# Substitutions in a minibinder against a mycobacterial protein

The target is the CCA-adding enzyme C-terminal domain-containing protein from an unclassified Mycobacterium.

Target sequence, possibly a single domain: MQASYDRLEERIAELAAQEDLARVRPDLDGNAIMELLGIPAGPQVGEAWRYLKELRLERGPLTTEEATAELLSWWRSRGNA

Starting binder: SSEILDRIFDEALRRVGASDEERRELKRYFDDAAAAGLPSPLESVSFLIDYLSAFEKLIPFFDEIMDVALERRRELAQ

Backbone model:
Amino acid sequence: MQASYDRLEERIAELAAQEDLARVRPDLDGNAIMELLGIPAGPQVGEAWRYLKELRLERGPLTTEEATAELLSWWRSRGNA
Amino acid sequence: SSEILDRIFDEALRRVGASDEERRELKRYFDDAAAAGLPSPLESVSFLIDYLSAFEKLIPFFDEIMDVALERRRELAQ
């Protein structure tokens, strides 16, 4: 709740706005997400993509193994198998 | 389906001169995004942008389609 929180949030927002819309890419695409989670194309793939995009913005690039592990953990935390 | 997403679809595919076959294939991506059922136009377009980006390598005319979606999001955000 210090002013440093506000500076960090402003900086993250600035970096996201400075990056071109298609420039920030998670380390897994929609086909990989479908395959790893065993789900069809649809809104849940978009939600997973958003999670991975936010994760990439917070932590920087992930290896495929790291992104896969985070995706599966996130999926289970939503009450899925 | 979402009226705003349908308008973006028609505008974008008209700009690029998409064939009937291309329109049919691309419509599925828009319908998938619309199935999220988000309550506002701004949320719907924002989700469309993310959904299309997840499948960028498979989407012909991706840059042109994204340009239209972003234009509409900017208008909605104002």
């Amino acid at each position: 709740m210090q002013a440093s929180y506000d500076r960090l949030e402003e900086r993250i927002a600035e970096l996201a706005a400075q990056e071109d819309l298609a420039r920030v890419r998670p380390d897994l695409d929609g086909n990989a997400i479908m395959e790893l989670l065993g789900i069809p194309a649809g809104p849940q793939v978009g939600e997973a993509w958003r999670y991975l995009k936010e994760l990439r913005l917070e932590r920087g690039p992930l290896t495929t193994e790291e992104a896969t592990a985070e995706l599966l953990s996130w999926w289970r935390s939503r009450g899925n198998a | 389906s979402s009226e705003i997403l349908d308008r973006i679809f028609d505008e974008a595919l008209r700009r690029v001169g998409a064939s009937d076959e291309e329109r049919r294939e691309l419509k599925r991506y828009f319908d998938d995004a619309a199935a999220a059922g988000l309550p506002s136009p701004l949320e719907s377009v924002s989700f469309l942008i993310d959904y299309l980006s997840a499948f960028e390598k498979l989407i012909p005319f991706f840059d042109e389609i994204m340009d239209v979606a972003l234009e509409r999001r900017r208008e909605l955000a104002q």

All structures and effects described here are model predictions, and none has been checked by experiment.

## L38K, A54I and A77M

What happens when the starting binder takes L38K, A54I and A77M together?

Predicted affinity falls sharply, and the candidate has no reliable placement on the target. Of the original residues, only A54 in helix 3 makes steady contact, resting against target W49 and sharing a backbone hydrogen bond with target G30. The loss cannot be assigned to one substitution. The starting design remains the current lead.

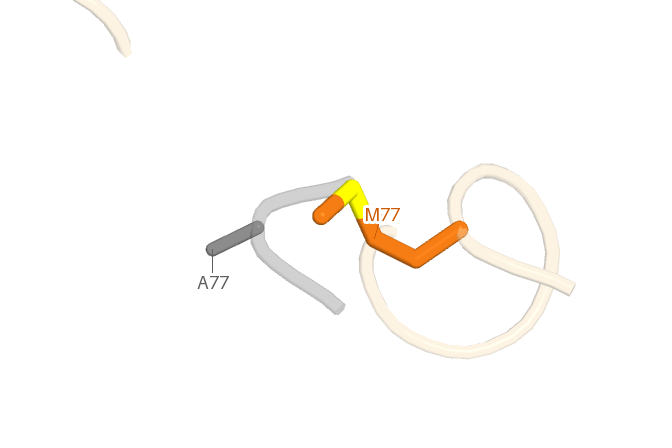
A77M on the starting pose, with no target residue near enough to draw; close-ups show old side chains in gray, new ones in orange and target residues in blue. Each close-up shows one of several predicted models, with close polar atoms joined by dashes; the discussion ignores those that don't recur across predictions.

## A35I and A54G

How does the binder fare with A35I and A54G?

Predicted affinity drops steeply, leaving no trustworthy complex. Binder A35, in helix 2, lies against target P43, where isoleucine may be too bulky. Glycine at binder position 54 removes the methyl group beside target W49 and may also loosen helix 3. Neither is kept.

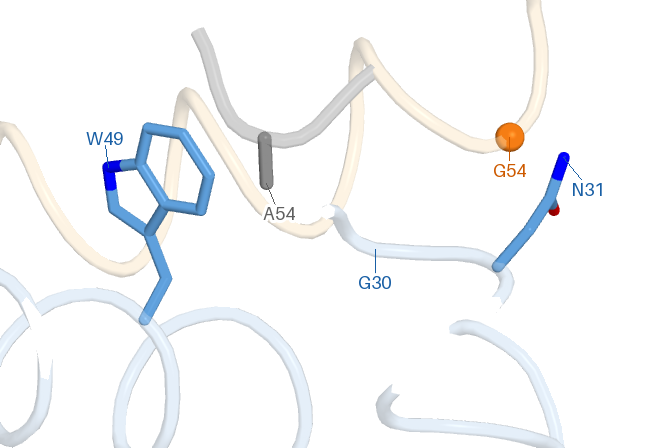
A54G on the starting pose, with target G30, N31 and W49.

## L38K, A54I and L58E

What do L38K and A54I do alongside L58E?

Predicted affinity rises, and this candidate becomes the current lead. Loop residue L38 has no steady partner, whereas K38 forms a salt bridge with target E47, despite lying near the positive target R50. I54 gives up the hydrogen bond to target G30 but packs against target V45 as well as W49, a nonpolar surface suited to a larger hydrophobic side chain. L58 only grazes target N31, and E58 has no lasting contact.

Elsewhere, binder F47 gains packing with target E47, binder F55 reaches target A41, and binder S53 makes a backbone hydrogen bond to target R25. Binder A36 leaves target P43, while binder S46 and D50 lose their backbone hydrogen bonds to the target.

The new contacts plausibly help, but K38 and I54 also appear in the first candidate. The opposite outcomes suggest that A77M hurts, L58E helps, or both.

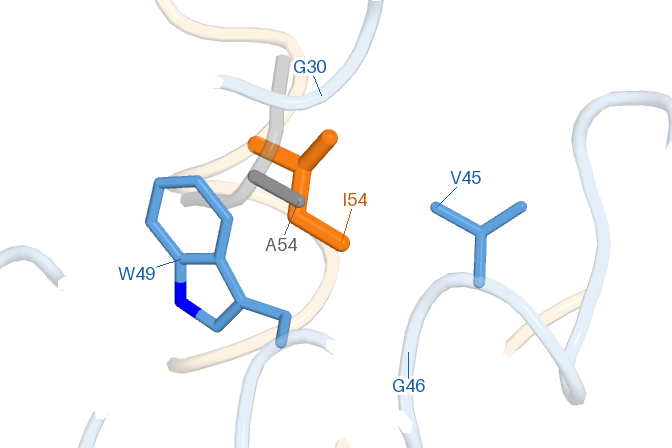
A54I with target G30, V45, G46 and W49.

## D50S, M66W and L70Y

How does the current lead respond to D50S, M66W and L70Y?

There is a large fall in predicted affinity, with no dependable binding mode. Binder D50 forms salt bridges with target R50 and K53, which neutral serine cannot reproduce. In helix 4, M66 brushes target R23 and L70 lies against target E19, so large rings might also crowd these spots. The current lead stands.

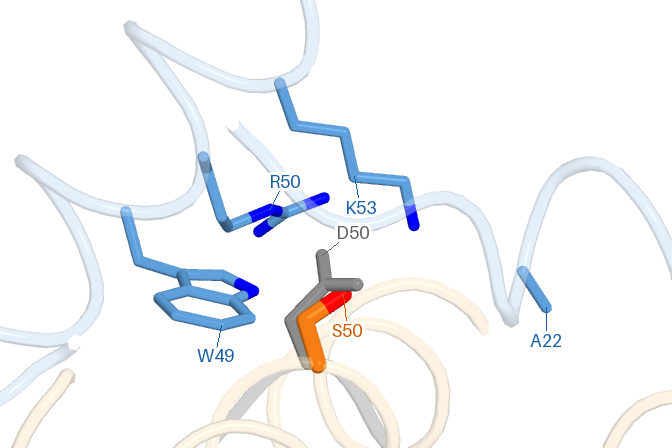
D50S on the earlier pose, with target A22, W49, R50 and K53.

## D50S and L70V

What if D50S is paired with L70V?

Predicted affinity again falls far, and the complex is uncertain. No bulky ring is added here, which points toward the lost attraction to target R50 and K53 as a shared cause. Still, the shorter valine may lose contact with target E19, so D50S is not isolated. The pair is dropped.

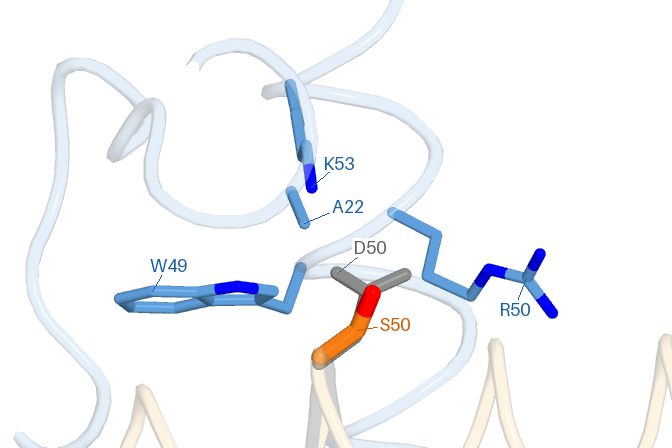
D50S overlaid on the earlier pose, near target A22, W49, R50 and K53.

## F47E, F55L and E56N

What follows from F47E, F55L and E56N, all in helix 3?

The candidate loses much of its predicted affinity and cannot be placed reliably. Binder F47 spreads across target P43, G46, E47 and R50, and a glutamate would replace that broad ring with a negative charge near target E47. F55L removes the ring lying on target M34 and A41, while E56N removes the charge paired with target R25. Any of these could matter, and none carries forward.

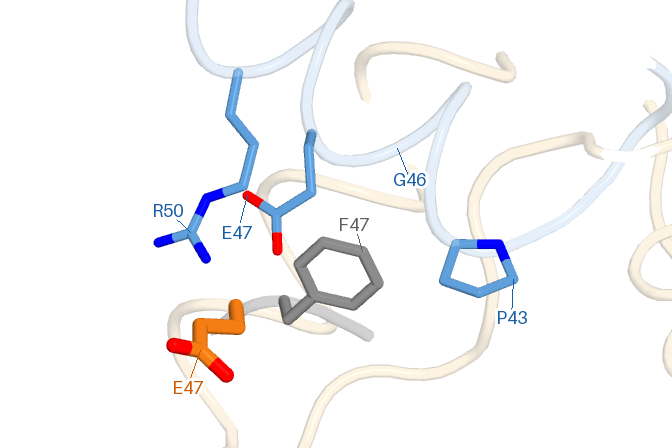
Binder F47E on the earlier pose, with target P43, G46, E47 and R50.

## D32Q and I54M

Which way do D32Q and I54M move the prediction?

Predicted affinity falls substantially, although a complex is still modelled. Binder D32 packs against target G42, whereas Q32 only skims target A41, G42 and P43. M54 retains contact with target V45 and W49 and adds G30. Binder F55 loses target A41, binder D50 regains its backbone hydrogen bond to target W49, and binder R74 meets target E19.

These mixed changes do not readily explain so large a fall. The current lead is unchanged.

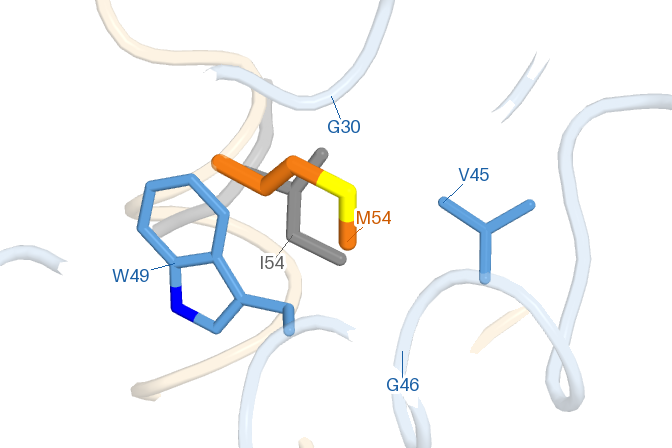
I54M with target G30, V45, G46 and W49.

## A35M and S53Y

What is the effect of A35M with S53Y?

A steep fall in predicted affinity results, without a convincing bound arrangement. Both original residues are small and close to the target: A35 touches target P43, and S53 makes a backbone hydrogen bond to target R25. Tyrosine could make that bond in principle, so crowding by either new side chain is a plausible cause. Both are discarded.

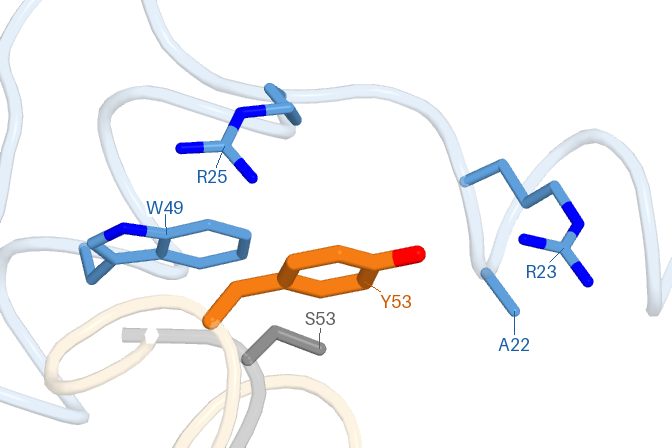
S53Y with target A22, R23, R25 and W49.

## K38Q and E56L

How do K38Q and E56L affect the current lead?

Predicted affinity falls heavily, and no clear binding mode emerges. Binder K38 pairs with target E47 and binder E56 with target R25, and neither replacement can form a salt bridge. Glutamine should ease repulsion from target R50, but any such relief appears outweighed. The charged residues stay.

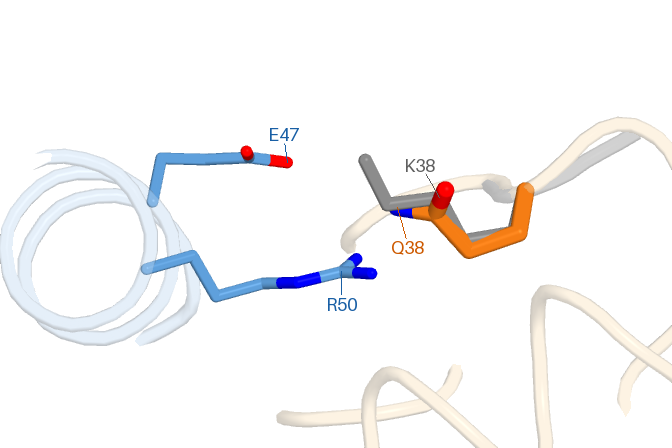
K38Q on the earlier pose, with target E47 and R50.

## I54M and M66S

What does I54M do in the company of M66S?

The pair sends predicted affinity far down and leaves the binder's position unresolved. Binder I54 sits on target V45 and W49, while binder M66 scarcely reaches target R23. Both candidates containing M54 fare poorly, suggesting that branched isoleucine fits better than flexible methionine, though M66S could also disturb the binder's fold. Neither is adopted.

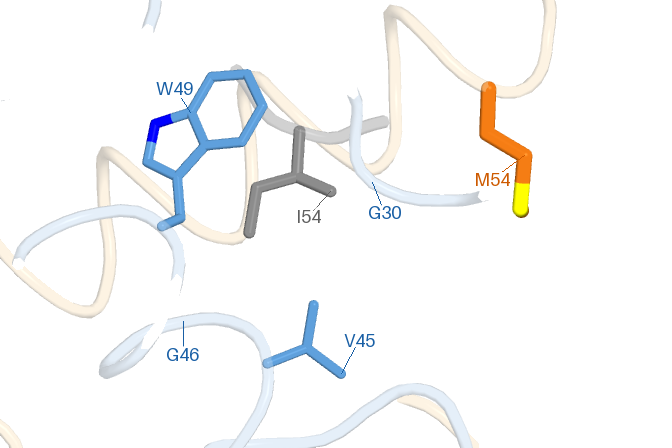
I54M on the earlier pose, with target G30, V45, G46 and W49.

## D50N, Y51R and D67L

What comes of combining D50N, Y51R and D67L?

Predicted affinity drops sharply, with no credible complex. Asparagine resembles binder D50 in shape but lacks its charge for target R50 and K53. Binder Y51 lies over target G42 and G46 and hydrogen-bonds to the G42 backbone. Glycines expose a surface that a ring can cover closely, and arginine probably matches it less well. Binder D67 has only marginal contact with target R23. The current lead holds.

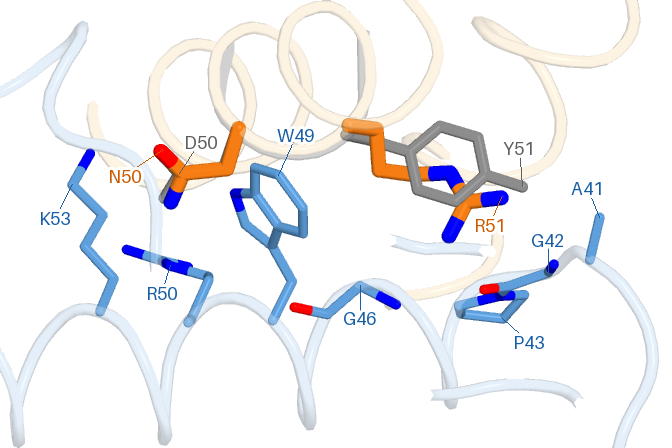
D50N and Y51R on the earlier pose, with target residues including G42, G46, R50 and K53.

## I49T, D50Q and D67P

How does a candidate with I49T, D50Q and D67P compare?

Its predicted affinity falls far below that of the current lead, and its placement is unreliable. Glutamine cannot keep the salt bridges to target R50 and K53. Binder I49 and D67 only graze target A22 and R23, respectively, but proline may disrupt helix 4, offering another explanation. The candidate is set aside.

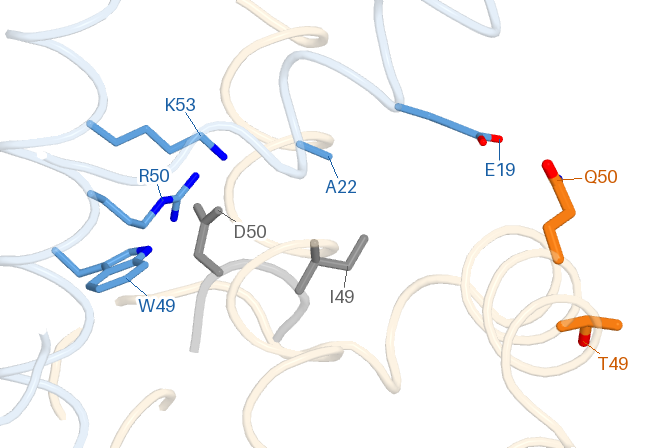
D50Q and I49T on the earlier pose, with target E19, A22, W49, R50 and K53.

## D32Y, Y51D and S53E

Where do D32Y, Y51D and S53E take the binder?

Predicted affinity falls a long way, and no well-defined complex remains. Binder D32 and Y51 both meet target G42. Tyrosine at 32 may crowd that site, while aspartate at 51 probably cannot reach or cover it. S53E adds length and charge where the binder hydrogen-bonds to target R25. These effects cannot be separated, and none of the substitutions is retained.

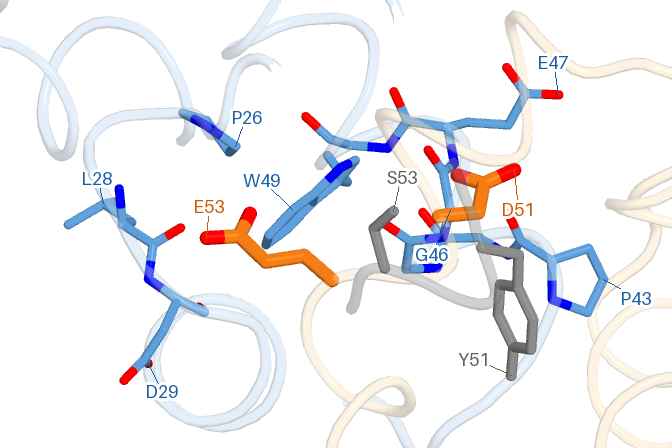
Y51D and S53E on the earlier pose, with target residues including D29, P43, V45, G46 and W49.

## L13A and E25R

What changes with L13A in helix 1 and E25R in helix 2?

Predicted affinity rises, and both substitutions enter the current lead. Neither binder position has steady contact with the target before or after, so the contacts do not explain the gain. An effect on the binder's own packing or overall charge is possible.

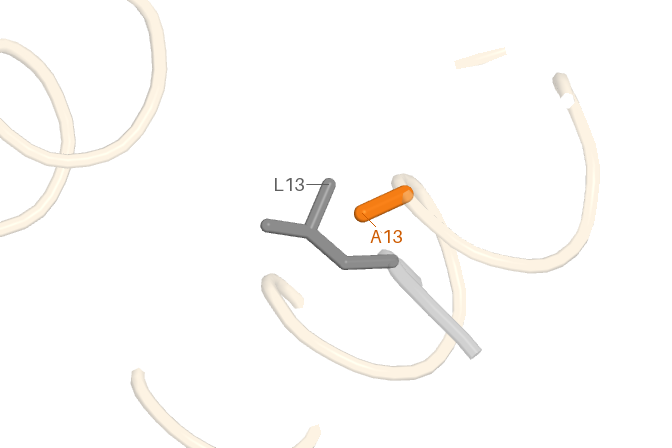
L13A, with no target residue close enough to draw.

## A35Y, L70E and A77V

How does this current lead take A35Y, L70E and A77V?

Predicted affinity falls steeply, with no dependable placement. Tyrosine may not fit where binder A35 meets target P43, in keeping with the isoleucine and methionine candidates. Binder L70 now only brushes target E19, but glutamate would bring a like charge near it. Binder A77 now makes a backbone hydrogen bond to target R11, which valine might disturb. All are left behind.

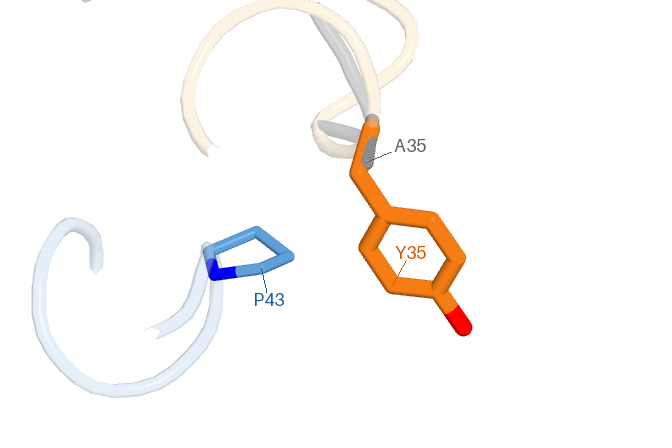
A35Y on the earlier pose, with target P43.

## D50H, S53L and A77S

What results from D50H, S53L and A77S?

The fall in predicted affinity is large, and the bound arrangement is uncertain. Histidine cannot supply the negative charge that binder D50 presents to target R50 and K53. Binder S53 and A77 make backbone hydrogen bonds to target R25 and R11, respectively, which new side chains could affect indirectly. The current lead is retained.

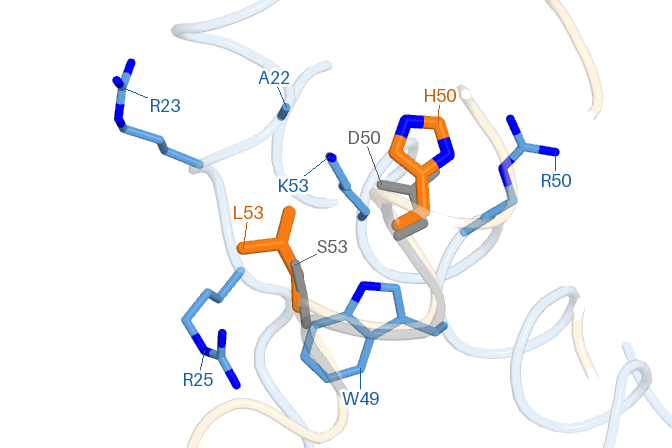
D50H and S53L on the earlier pose, with target residues including R25, W49, R50 and K53.

## F47H, Y51M and F55Y

What happens with F47H, Y51M and F55Y?

Predicted affinity falls sharply, and the candidate finds no reliable seat on the target. Histidine offers a smaller, more polar ring to the patch around target P43 and G46. Methionine lacks the hydroxyl with which binder Y51 can bond to target G42, and F55Y adds a polar group to the ring touching target A41. Their individual shares are unknown, and none is kept.

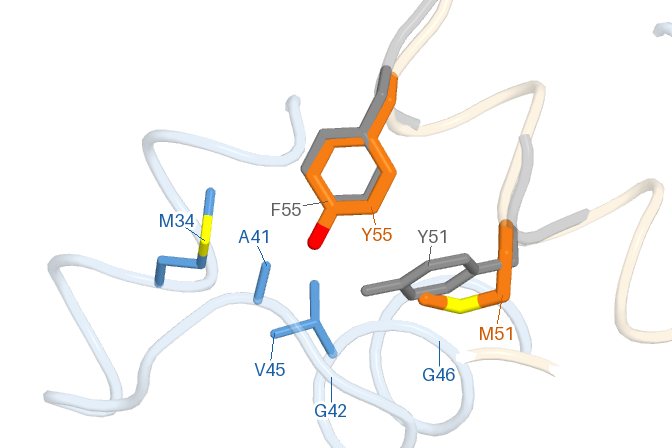
F55Y and Y51M on the earlier pose, with target M34, A41, G42, V45 and G46.

## What this target wants from a binder

The best design carries L13A, E25R, L38K, A54I and L58E. Its predicted affinity is far above the start's, and its interface is modelled with confidence.

Final binder: SSEILDRIFDEAARRVGASDEERRRLKRYFDDAAAAGKPSPLESVSFLIDYLSIFEKEIPFFDEIMDVALERRRELAQ

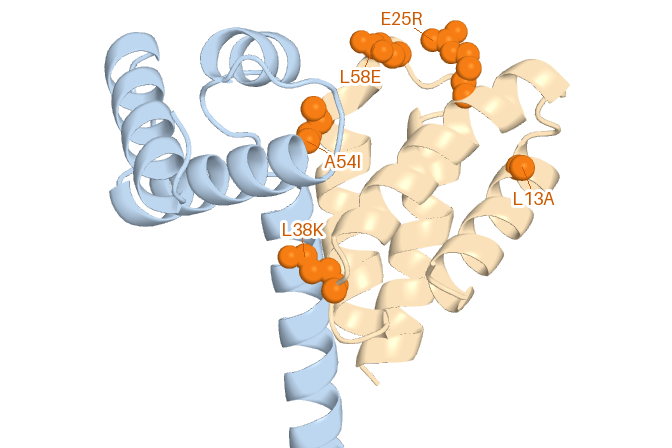
The final complex, with the target pale blue, the binder pale orange and side chains that differ from the start as orange spheres.

The predictions favor an interface built on binder helix 3, with a hydrophobic center. F47 covers the patch around target P43 and G46, Y51 offers a ring and hydroxyl to target G42, branched I54 meets target V45 and W49, and F55 rests on target A41.

Around this center they favor complementary charges: acidic binder D50 for target R50 and K53, acidic binder E56 for target R25, and basic binder K38 for target E47. Binder R74 also pairs with target E19, though no candidate tests it. Compact residues appear to suit the close approaches at binder D32, A35, S53 and A77.

The predictions disfavor candidates that remove the charge at binder position 50, replace the interface aromatics, enlarge positions 35 or 53, or put methionine at 54. Every candidate combines substitutions, so these preferences for individual positions remain inferences.